Client: I have a nanobody design against a LytTR family DNA-binding domain-containing protein from Cyclobacteriaceae.

The target is: MPVSKIYLLESVGNYVRVFYENQQPLLHKSLTYLEQKLPEDLFFRANRQYMFNLDFISQIEPYFNSTLLIVMKSGHKIDLSQRQSAKFREITGV

The starting nanobody is: QVQLQESGGGLVQAGGSLRLSCAASGSTGIIYQMGWYRQAPGKQREFVAISFISNTLYAGSVKGRFTISRDNAKNTVYLQMNSLEPEDTAVYYCNVSINRILYWGQGTQVTVSA

Predicted complex (target, then binder):
């Protein structure tokens, strides 16, 4: 499973659901573990529930209080907290 | 040490075109993210376009008129600006992200006259 084709990682109990093309396999790992193994320049840890691939962003929408909404090409919408929005801006410059 | 050099700015009439270039030197390895930003007098710097590995994103105000591209062999990012409007007048900055650290260029002036 090529890492470059993974677009979203979702925490589900003690598993991570890996969104890869039209498949969603489960791994018995944490997002924190995968964050340390995945290329840091390709993936962003959004919150406890999600990590996403920067190459699959469709749109970045400003929200109130300087927060950001990330819209994925898949249609998933991921709300970033103020802290994570600031970190995302720091890394990307948006 | 990473250094960025923008070029291609200048004075152009409304409706005209310019092509900006930004070459990154002093980097080892692949640059995953390169982008363009602009700052008009008295305004905050705003996002214009970002190139990731295979994805590109644009600010709504420039979509359809501006095109970002990159040459990975030269670690160079380009911004083709068509149908320029006076509101596009700004200092344009490029940046690159390397190991999650942003490096910024010094900027190039673009002035669009009515």
């Amino acid at each position: 499973m090529p890492v470059s084709k993974i677009y979203l990682l979702e925490s589900v109990g003690n598993y991570v659901r890996v969104f890869y093309e039209n498949q969603q396999p489960l791994l018995h790992k944490s997002l924190t573990y995968l964050e340390q193994k995945l290329p840091e320049d390709l993936f962003f840890r959004a919150n406890r529930q999600y990590m996403f691939n920067l190459d699959f962003i469709s749109q970045i929408e400003p929200y109130f209080n300087s927060t950001l909404l990330i819209v994925m090409k898949s249609g998933h919408k991921i709300d970033l907290s103020q802290r994570q929005s600031a970190k995302f801006r720091e890394i990307t410059g948006v | 040490q990473v250094q960025l050099q923008e070029s291609g700015g200048g004075l152009v009439q409304a409706g005209g075109s310019l092509r900006l270039s930004c070459a990154a030197s002093g980097s080892t390895g692949i640059i995953y993210q390169m982008g363009w930003y602009r700052q008009a007098p008295g305004k905050q710097r705003e996002f214009v376009a970002i190139s990731f590995i295979s994805n590109t994103l644009y600010a709504g105000s420039v979509k359809g008129r501006f095109t970002i591209s990159r040459d990975n062999a030269k670690n160079t990012v380009y911004l083709q600006m068509n149908s320029l409007e006076p509101e596009d007048t700004a200092v344009y900055y490029c940046n690159v992200s390397i190991n999650r650290i942003l490096y910024w260029g010094q900027g190039t002036q673009v002035t669009v006259s009515a």

Residues are numbered sequentially along each chain, not by an antibody scheme. How does the design sit?

Consultant: Every structure and outcome here is computed, not measured. The binder's CDR2 wraps the target's Asp55 and lies against Leu54 and Ile57. Tyr32 in CDR1 and Arg100 in CDR3 meet the target's acidic Glu40–Asp41 loop. Binder Gln33 and Leu102, with framework Tyr37, Phe47 and Trp104, cover target residues 90 to 94, where a helix ends.

Client: All my substitutions are in the binder. Take Phe52 to Tyr, Ser54 to Thr and Leu102 to Phe. Phe52 rests on target Leu54 and Asp55, Ser54 hydrogen-bonds to Asp55, and Leu102 covers Glu90, Ile91 and Thr92. Does this mutant retain, exceed or fall short of the starting binding?

Consultant: It is predicted to fall short. Tyr52 and Thr54 keep the old contacts, Phe102 shifts toward target Gly93, and binder Leu57 loses some packing. These shifts single out no cause, and the start remains the current lead.

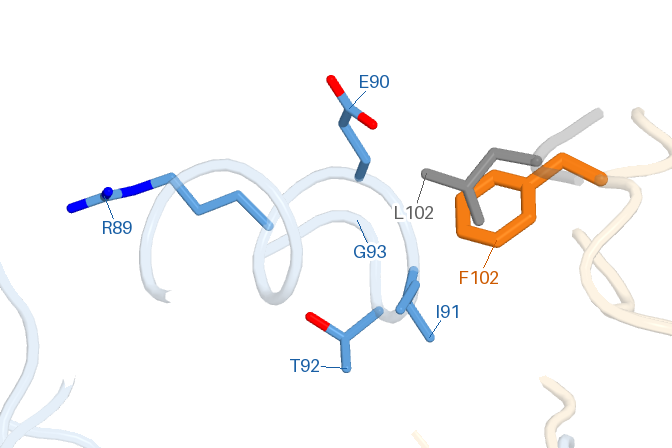
Leu102 to Phe near target Ile91, Thr92 and Gly93, with the old side chain gray, the new one orange and target residues blue. Here and below, any dashes link polar atoms that lie close in one sampled model; only those that persist from model to model count as bonds in the text.

Client: Give a verdict on Ile50 to Leu, Phe52 to Ser and Ser97 to Val: tighter, looser or the same? Ile50 grazes target Thr92 and Val94, Phe52 covers Leu54, and Ser97 brushes Ile91.

Consultant: Much looser, by prediction. Ser52 hydrogen-bonds to target Asp55 but leaves Leu54, while Leu50 and Val97 touch little. Uncovering that hydrophobic leucine is a plausible cost.

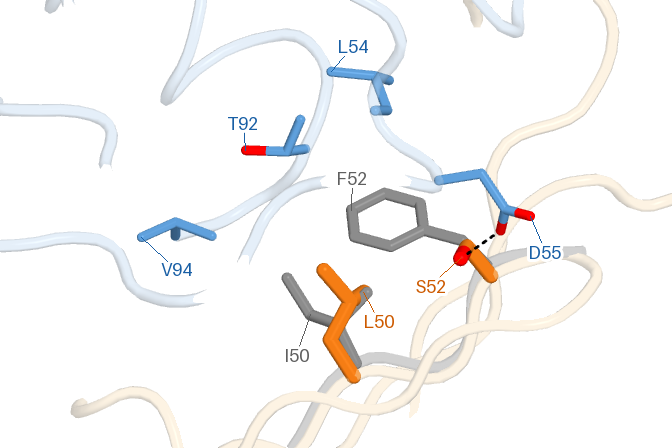
Phe52 to Ser and Ile50 to Leu, with target Leu54, Asp55, Thr92 and Val94.

Client: Could Gln33 to Phe, Ile53 to Val and Leu102 to Tyr weaken the interaction? Gln33 hydrogen-bonds to the target backbone at Ile91 and Thr92, Ile53's backbone binds Asp55, and Leu102 lies over Glu90 to Thr92.

Consultant: Yes, the modelled loss is large. Phe33 packs against target Asp41, Leu54 and Ile91, Val53 reaches Leu42, and Tyr102 gains backbone hydrogen bonds. But binder Arg100 loses backbone bonds to the acidic loop, so the added bulk may disturb the fit.

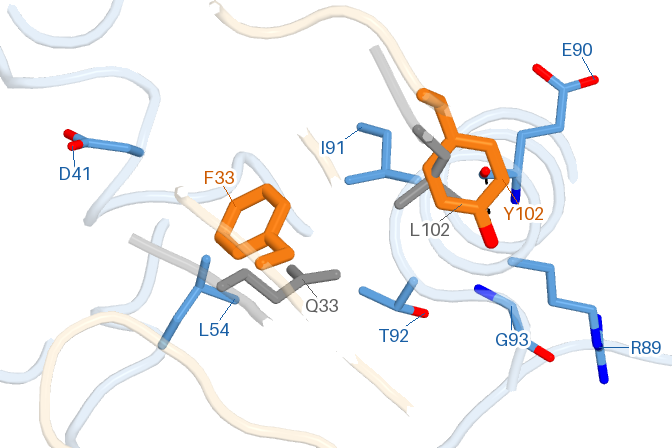
Leu102 to Tyr and Gln33 to Phe, with target Asp41, Leu54 and residues 89 to 93.

Client: Are Ser54 to Arg, Leu57 to Trp and Ser97 to Gln likely to strengthen binding? Ser54 bonds to target Asp55, Leu57 lies on Ile57, Ser58 and Ile60, and Ser97 hardly reaches Ile91.

Consultant: No, they are expected to weaken it greatly. Arg54 forms a salt bridge with target Asp55, Trp57 reaches Thr92, and Gln97 bonds to Ile91's backbone. Those gains don't explain the result, though all the new side chains are larger and may crowd the interface.

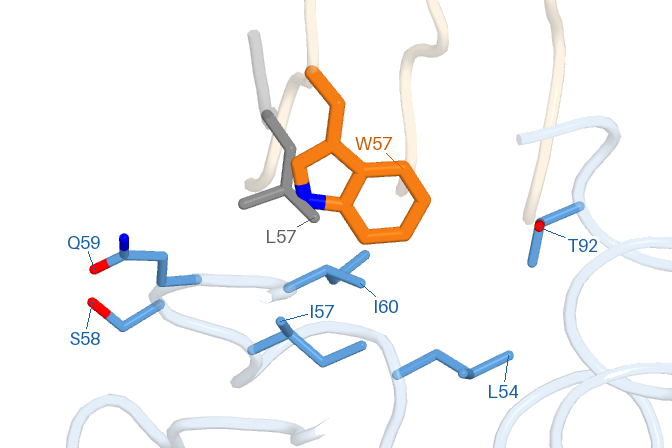
Leu57 to Trp beside target Leu54, Ile57, Ile60 and Thr92.

Client: Is binding preserved, improved or reduced after Phe52 to Tyr, Ile53 to Val and Asn95 to Asp? The first two contact the target's Leu54–Asp55 stretch, and Asn95, at the base of CDR3, skims Thr92 and Gly93.

Consultant: Reduced, in the prediction. The CDR2 contacts persist, but binder Gln33 loses its bond to target Ile91. Asp95 still only skims Thr92, and its charge may be poorly satisfied there.

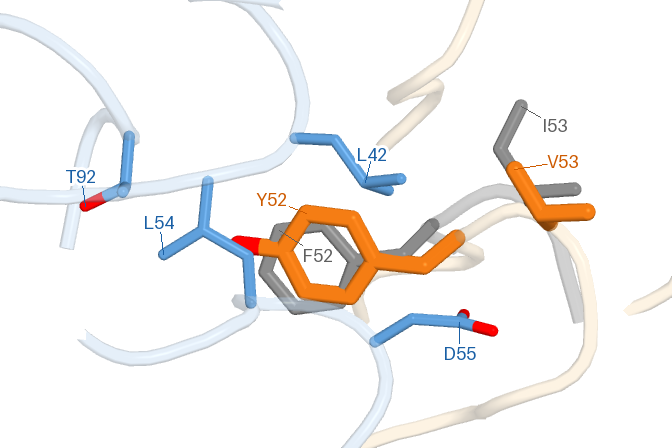
Phe52 to Tyr and Ile53 to Val, with target Leu42, Leu54, Asp55 and Thr92.

Client: How do Ile50 to Thr, Asn55 to Thr and Arg100 to Asp compare with the current lead? Ile50 makes little contact. Asn55 hydrogen-bonds to target Asp55, Ile57 and Lys73, and Arg100 to the backbone of Glu40 and Phe43.

Consultant: They are computed to fall far short. Thr50 has no lasting contact, and Thr55 misses target Ile57. Asp100 gives up arginine's side-chain bonds and puts a negative charge beside target Glu40 and Asp41, which probably repel it.

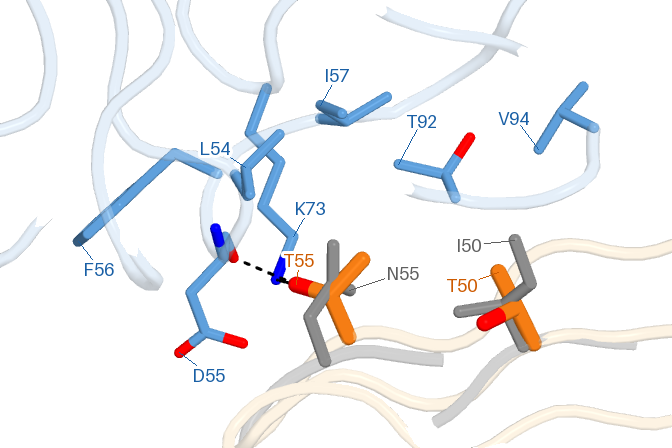
Asn55 to Thr and Ile50 to Thr, with target residues 54 to 57, Lys73, Thr92 and Val94.

Client: What is the verdict on Gln33 to Leu, Asn99 to His and Ile101 to Val? Gln33 bonds to target Ile91 and Thr92, Asn99 grazes Glu40 and Asp41, and Ile101 has no steady contact.

Consultant: Predicted tighter, so this mutant becomes the current lead. Leu33 keeps only packing on target Thr92, and Val101 stays clear. His99's backbone bonds to target Asp41, while binder Tyr37 and Asn95 gain bonds to the backbone of target Val94 and Thr92. Better seating may account for the gain, but no substitution is isolated.

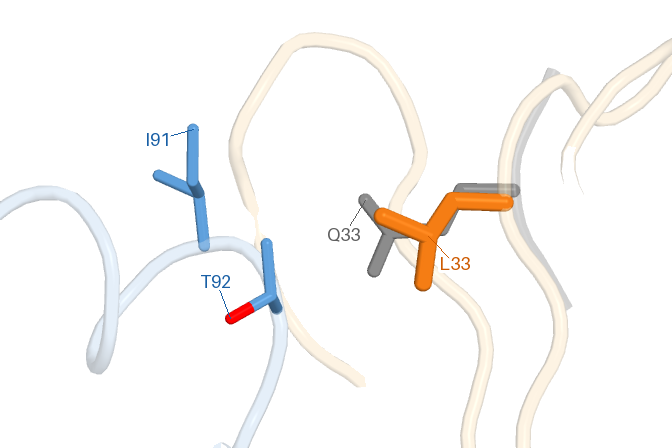
Gln33 to Leu next to target Ile91 and Thr92.

Client: Could Phe52 to Glu, Ser54 to Asn and Arg100 to Met weaken that lead? The old residues hold target Leu54, Asp55 and the Glu40–Phe43 backbone, respectively.

Consultant: Yes, severely in the model, which finds no reliable binding arrangement. Glu52 would bring negative charge near target Asp55, and methionine cannot donate arginine's hydrogen bonds. Either could contribute.

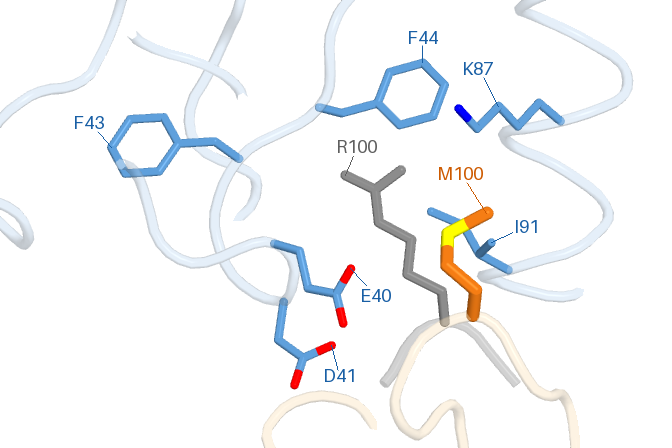
Arg100 to Met, laid onto the earlier design's pose, with target Glu40, Asp41, Phe43 and Ile91.

Client: Are Leu33 to Gln, Ile53 to Lys, Ser54 to Thr and Ser97 to Thr likely to strengthen binding? Leu33 rests on target Thr92, Ile53 and Ser54 bond to Asp55, and Ser97 now bonds to Ile91's backbone.

Consultant: Yes, binding is predicted to improve, and all four carry forward into the current lead. Gln33 bonds to target Ile91 again, Lys53 packs against Leu42, and Thr54 keeps its hold on Asp55. Thr97 retains the hydrogen bond and adds packing on target Ile91, plausibly through its extra methyl group.

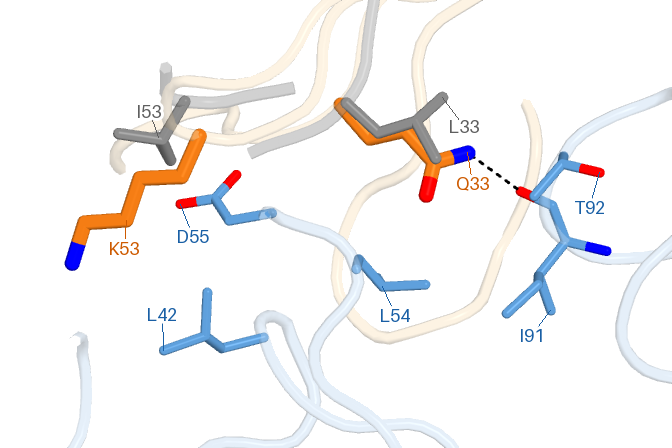
Leu33 to Gln and Ile53 to Lys, with target Leu42, Leu54, Asp55, Ile91 and Thr92.

Client: Is binding preserved, improved or reduced with Lys53 to Ile, Ile98 to Leu and Leu102 to Phe? Lys53 touches target Leu42 and Asp55, Ile98 nothing consistently, and Leu102 Ile91 and Thr92.

Consultant: Roughly preserved, by prediction, so the current lead stands. Ile53 adds packing on target Asp55, Leu98 brushes Asp41, and Phe102 moves to Gly93. Binder Tyr32 gains contacts while Tyr37 loses some, which may cancel out.

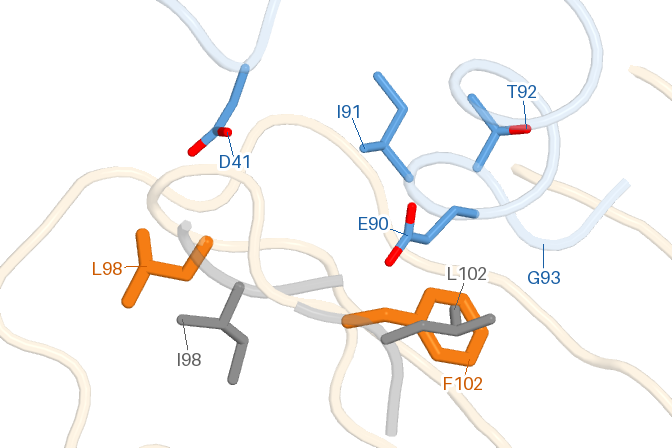
Leu102 to Phe and Ile98 to Leu, with target Asp41 and residues 90 to 93.

Client: Do Tyr32 to Asn, Phe52 to Leu and Asn95 to Ser match the current lead? Tyr32 now only grazes target Asp41, Phe52 covers Leu54 and Ile57, and Asn95 bonds to Thr92's backbone.

Consultant: They are expected to fall short. Asn32 gains a hydrogen bond to target Asp41, but Leu52 drops Ile57 and Ser95 loses Thr92. The smaller side chains probably leave the interface less well filled.

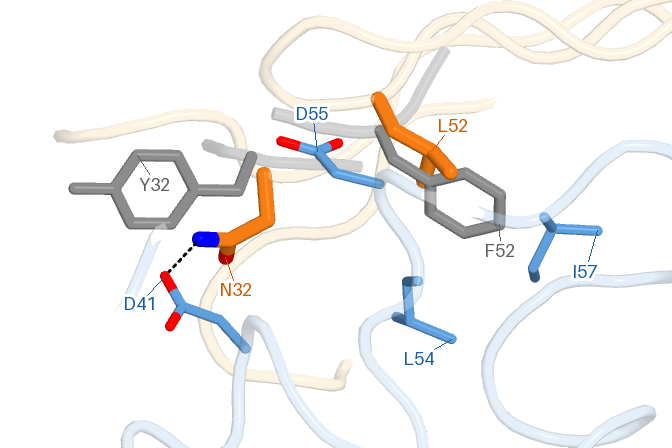
Phe52 to Leu and Tyr32 to Asn, with target Asp41, Leu54, Asp55 and Ile57.

Client: Tighter, looser or the same for Tyr32 to Arg, Gln33 to Val, Asn55 to Asp and Asn95 to Glu? Tyr32 skims target Asp41, Gln33 and Asn95 bond to Ile91 and Thr92, and Asn55 bonds to Leu54, Asp55, Ile57 and Lys73.

Consultant: Far looser in the prediction, with no trustworthy placement. An aspartate at binder position 55 lacks asparagine's side-chain donor and would face the target's own aspartate, though the other substitutions may matter too.

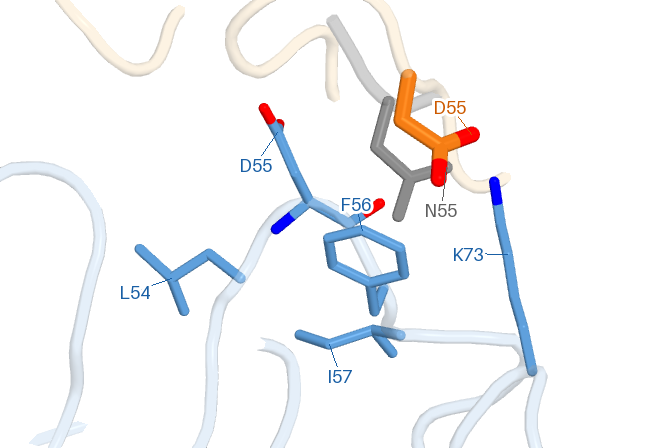
Asn55 to Asp, laid onto the earlier design's pose, with target residues 54 to 57 and Lys73.

Client: Could Phe52 to His, Leu57 to Arg and Arg100 to Lys weaken the interaction? Phe52 and Leu57 cover target Leu54, Ile57 and Ile60. Arg100 bonds to the Glu40 and Phe43 backbone, close to positively charged Lys87.

Consultant: Yes, the computed loss is large, and no dependable complex emerges. Polar groups would replace hydrophobic cover. Lysine keeps the charge but may not reproduce arginine's reach and hydrogen-bond geometry.

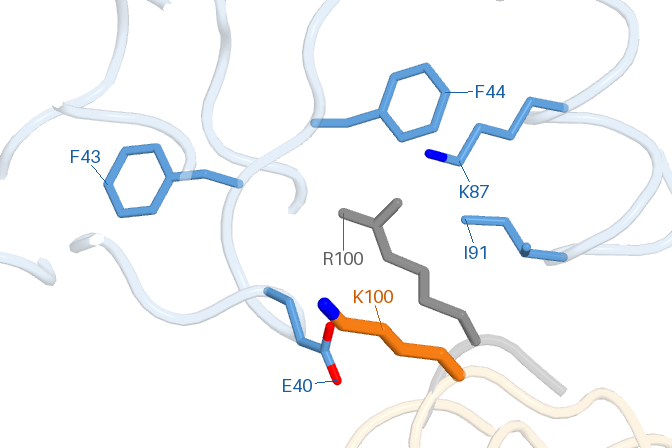
Arg100 to Lys, laid onto the earlier design's pose, with target Glu40, Phe43, Lys87 and Ile91.

Client: Are Tyr32 to Pro, Phe52 to Leu, Thr54 to Gly and Leu102 to Val likely to strengthen binding? In order, the old residues touch target Asp41 lightly, Leu54 and Ile57, Asp55, and Ile91 and Thr92.

Consultant: No, modelled binding is much weaker. Pro32 packs on target Asp41, but Leu52 loses Ile57 and Val102 loses Thr92. Gly54 has no hydroxyl for target Asp55, and binder Lys53 and Asn55 lose their backbone bonds to it, suggesting that CDR2 loosens.

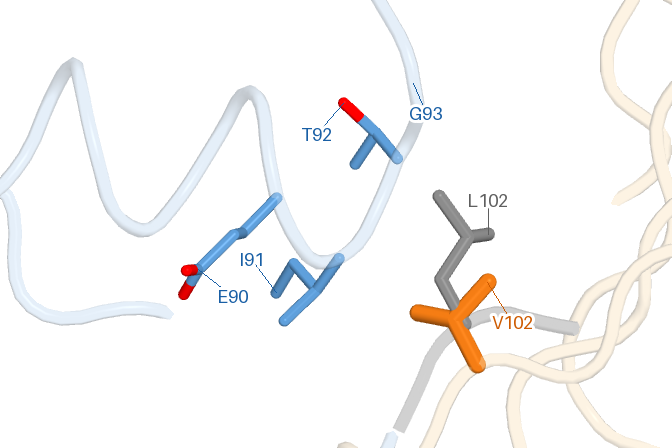
Leu102 to Val beside target Glu90, Ile91, Thr92 and Gly93.

Client: What happens to binding with Asn55 to Asp, Asn95 to Arg and Arg100 to Asn? These residues hydrogen-bond around target Asp55, at Thr92, and at Glu40 and Phe43, respectively.

Consultant: It is predicted to be sharply reduced, with no convincing docked structure. Changing hydrogen-bond partners across the whole site probably removes too much support.

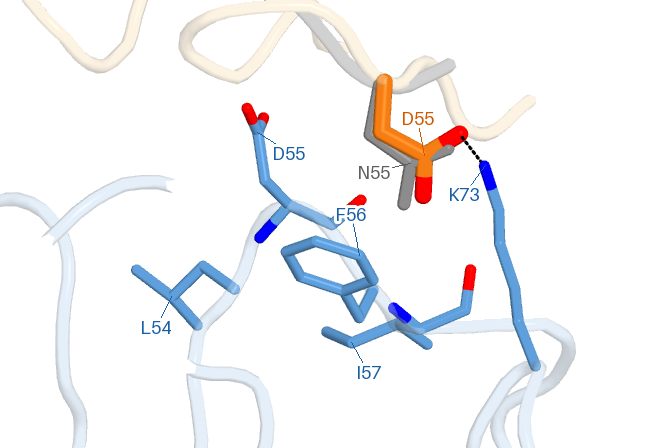
Asn55 to Asp, with target residues 54 to 57 and Lys73.

Client: Do Phe52 to Ile, Lys53 to Ile and Leu102 to Phe retain, exceed or fall short of the current lead's binding? Phe52 covers target Leu54 and Ile57, Lys53 meets Leu42 and Asp55, and Leu102 covers Ile91 and Thr92.

Consultant: They are predicted to exceed it, making this the current lead. Ile52 packs on target Leu54 and Asp55, Ile53 on Leu42 and Asp55, and Phe102 on Thr92 and Gly93. Binder Tyr32 gains target Pro39 and Leu42, and binder Gln33 switches to Asp41's backbone. Ile53 and Phe102 came out about even alongside Leu98, so Ile52's branched shape may be the difference, though that comparison is not clean.

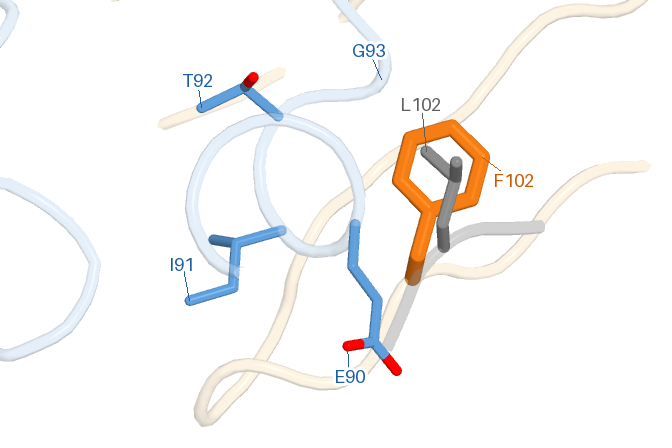
Leu102 to Phe against target Glu90, Ile91, Thr92 and Gly93.

Client: What is the verdict on Ile53 to Val, Asn55 to His and Arg100 to Tyr? Ile53 packs on target Leu42 and Asp55, Asn55 bonds around Asp55 and to Lys73, and Arg100 lies against Glu40 and Ile91.

Consultant: Much looser, as computed, and the binder has no reliable placement. Rigid rings may fit poorly where a compact amide and a flexible arginine sit.

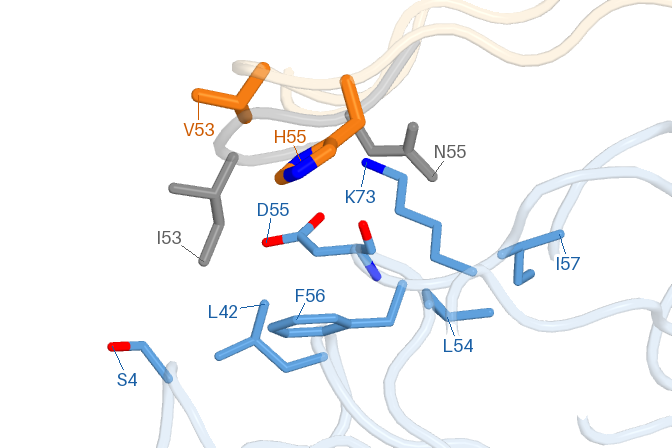
Asn55 to His and Ile53 to Val, with target Leu42, residues 54 to 57 and Lys73.

Client: Could Ile52 to Phe, Thr54 to Ser and Thr97 to Arg weaken the interaction? Ile52 packs on target Leu54 and Asp55, Thr54 bonds to Asp55, and Thr97 bonds to and packs on Ile91.

Consultant: Yes, the predicted drop is large. Phe52 keeps only target Leu54, and Ser54 still binds Asp55. Arg97 gains a salt bridge with target Asp41, but binder Gln33 loses Asp41 and Leu54, so the long side chain may displace its neighbor.

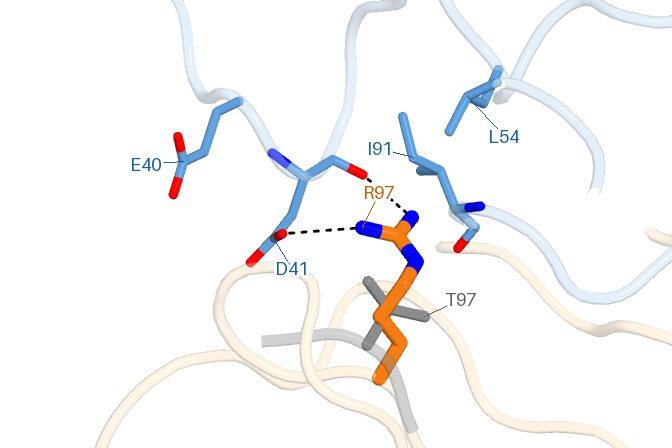
Thr97 to Arg among target Glu40, Asp41, Leu54 and Ile91.

Client: Which design comes out best overall?

Consultant: The current lead, which differs from the start by Ile52, Thr54, Thr97, His99, Val101 and Phe102. It is predicted to bind far better, with a confidently modelled interface.

Its sequence is: QVQLQESGGGLVQAGGSLRLSCAASGSTGIIYQMGWYRQAPGKQREFVAISIITNTLYAGSVKGRFTISRDNAKNTVYLQMNSLEPEDTAVYYCNVTIHRVFYWGQGTQVTVSA

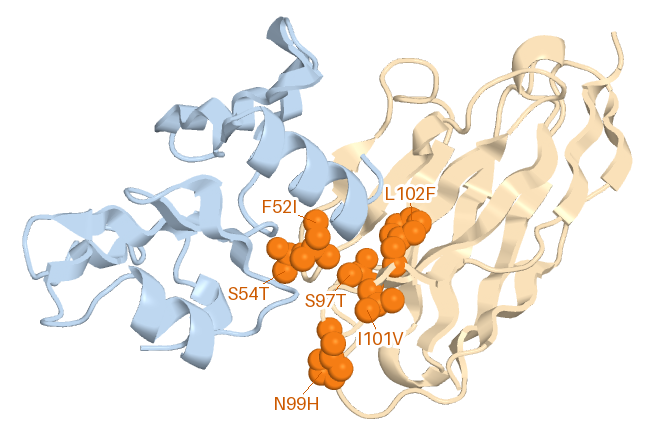
The final complex, with the target pale blue, the binder pale orange and side chains that differ from the start as orange spheres.

Client: What does this target want from a binder?

Consultant: The predictions favor a CDR2 that grips the target's Asp55: backbone hydrogen bonds, a small hydroxyl side chain at binder position 54, and Asn55. They favor hydrophobic cover for target Leu42, Leu54 and Ile57, best supplied here by binder Ile52, Ile53 and Leu57.

At the target's Glu40–Asp41 loop, they favor binder Arg100, supported by Tyr32, Gln33 and His99. At target Ile91 to Gly93, they favor a compact Thr97 and Phe or Leu at binder position 102.

They disfavor acidic side chains facing the target's acidic residues, polar ones at binder position 52, and long ones at 54 or 97, even when a salt bridge forms. Every mutant replacing binder Asn55, Asn95 or Arg100 is predicted to bind worse. Substitutions always come in groups, though, so each preference remains an inference.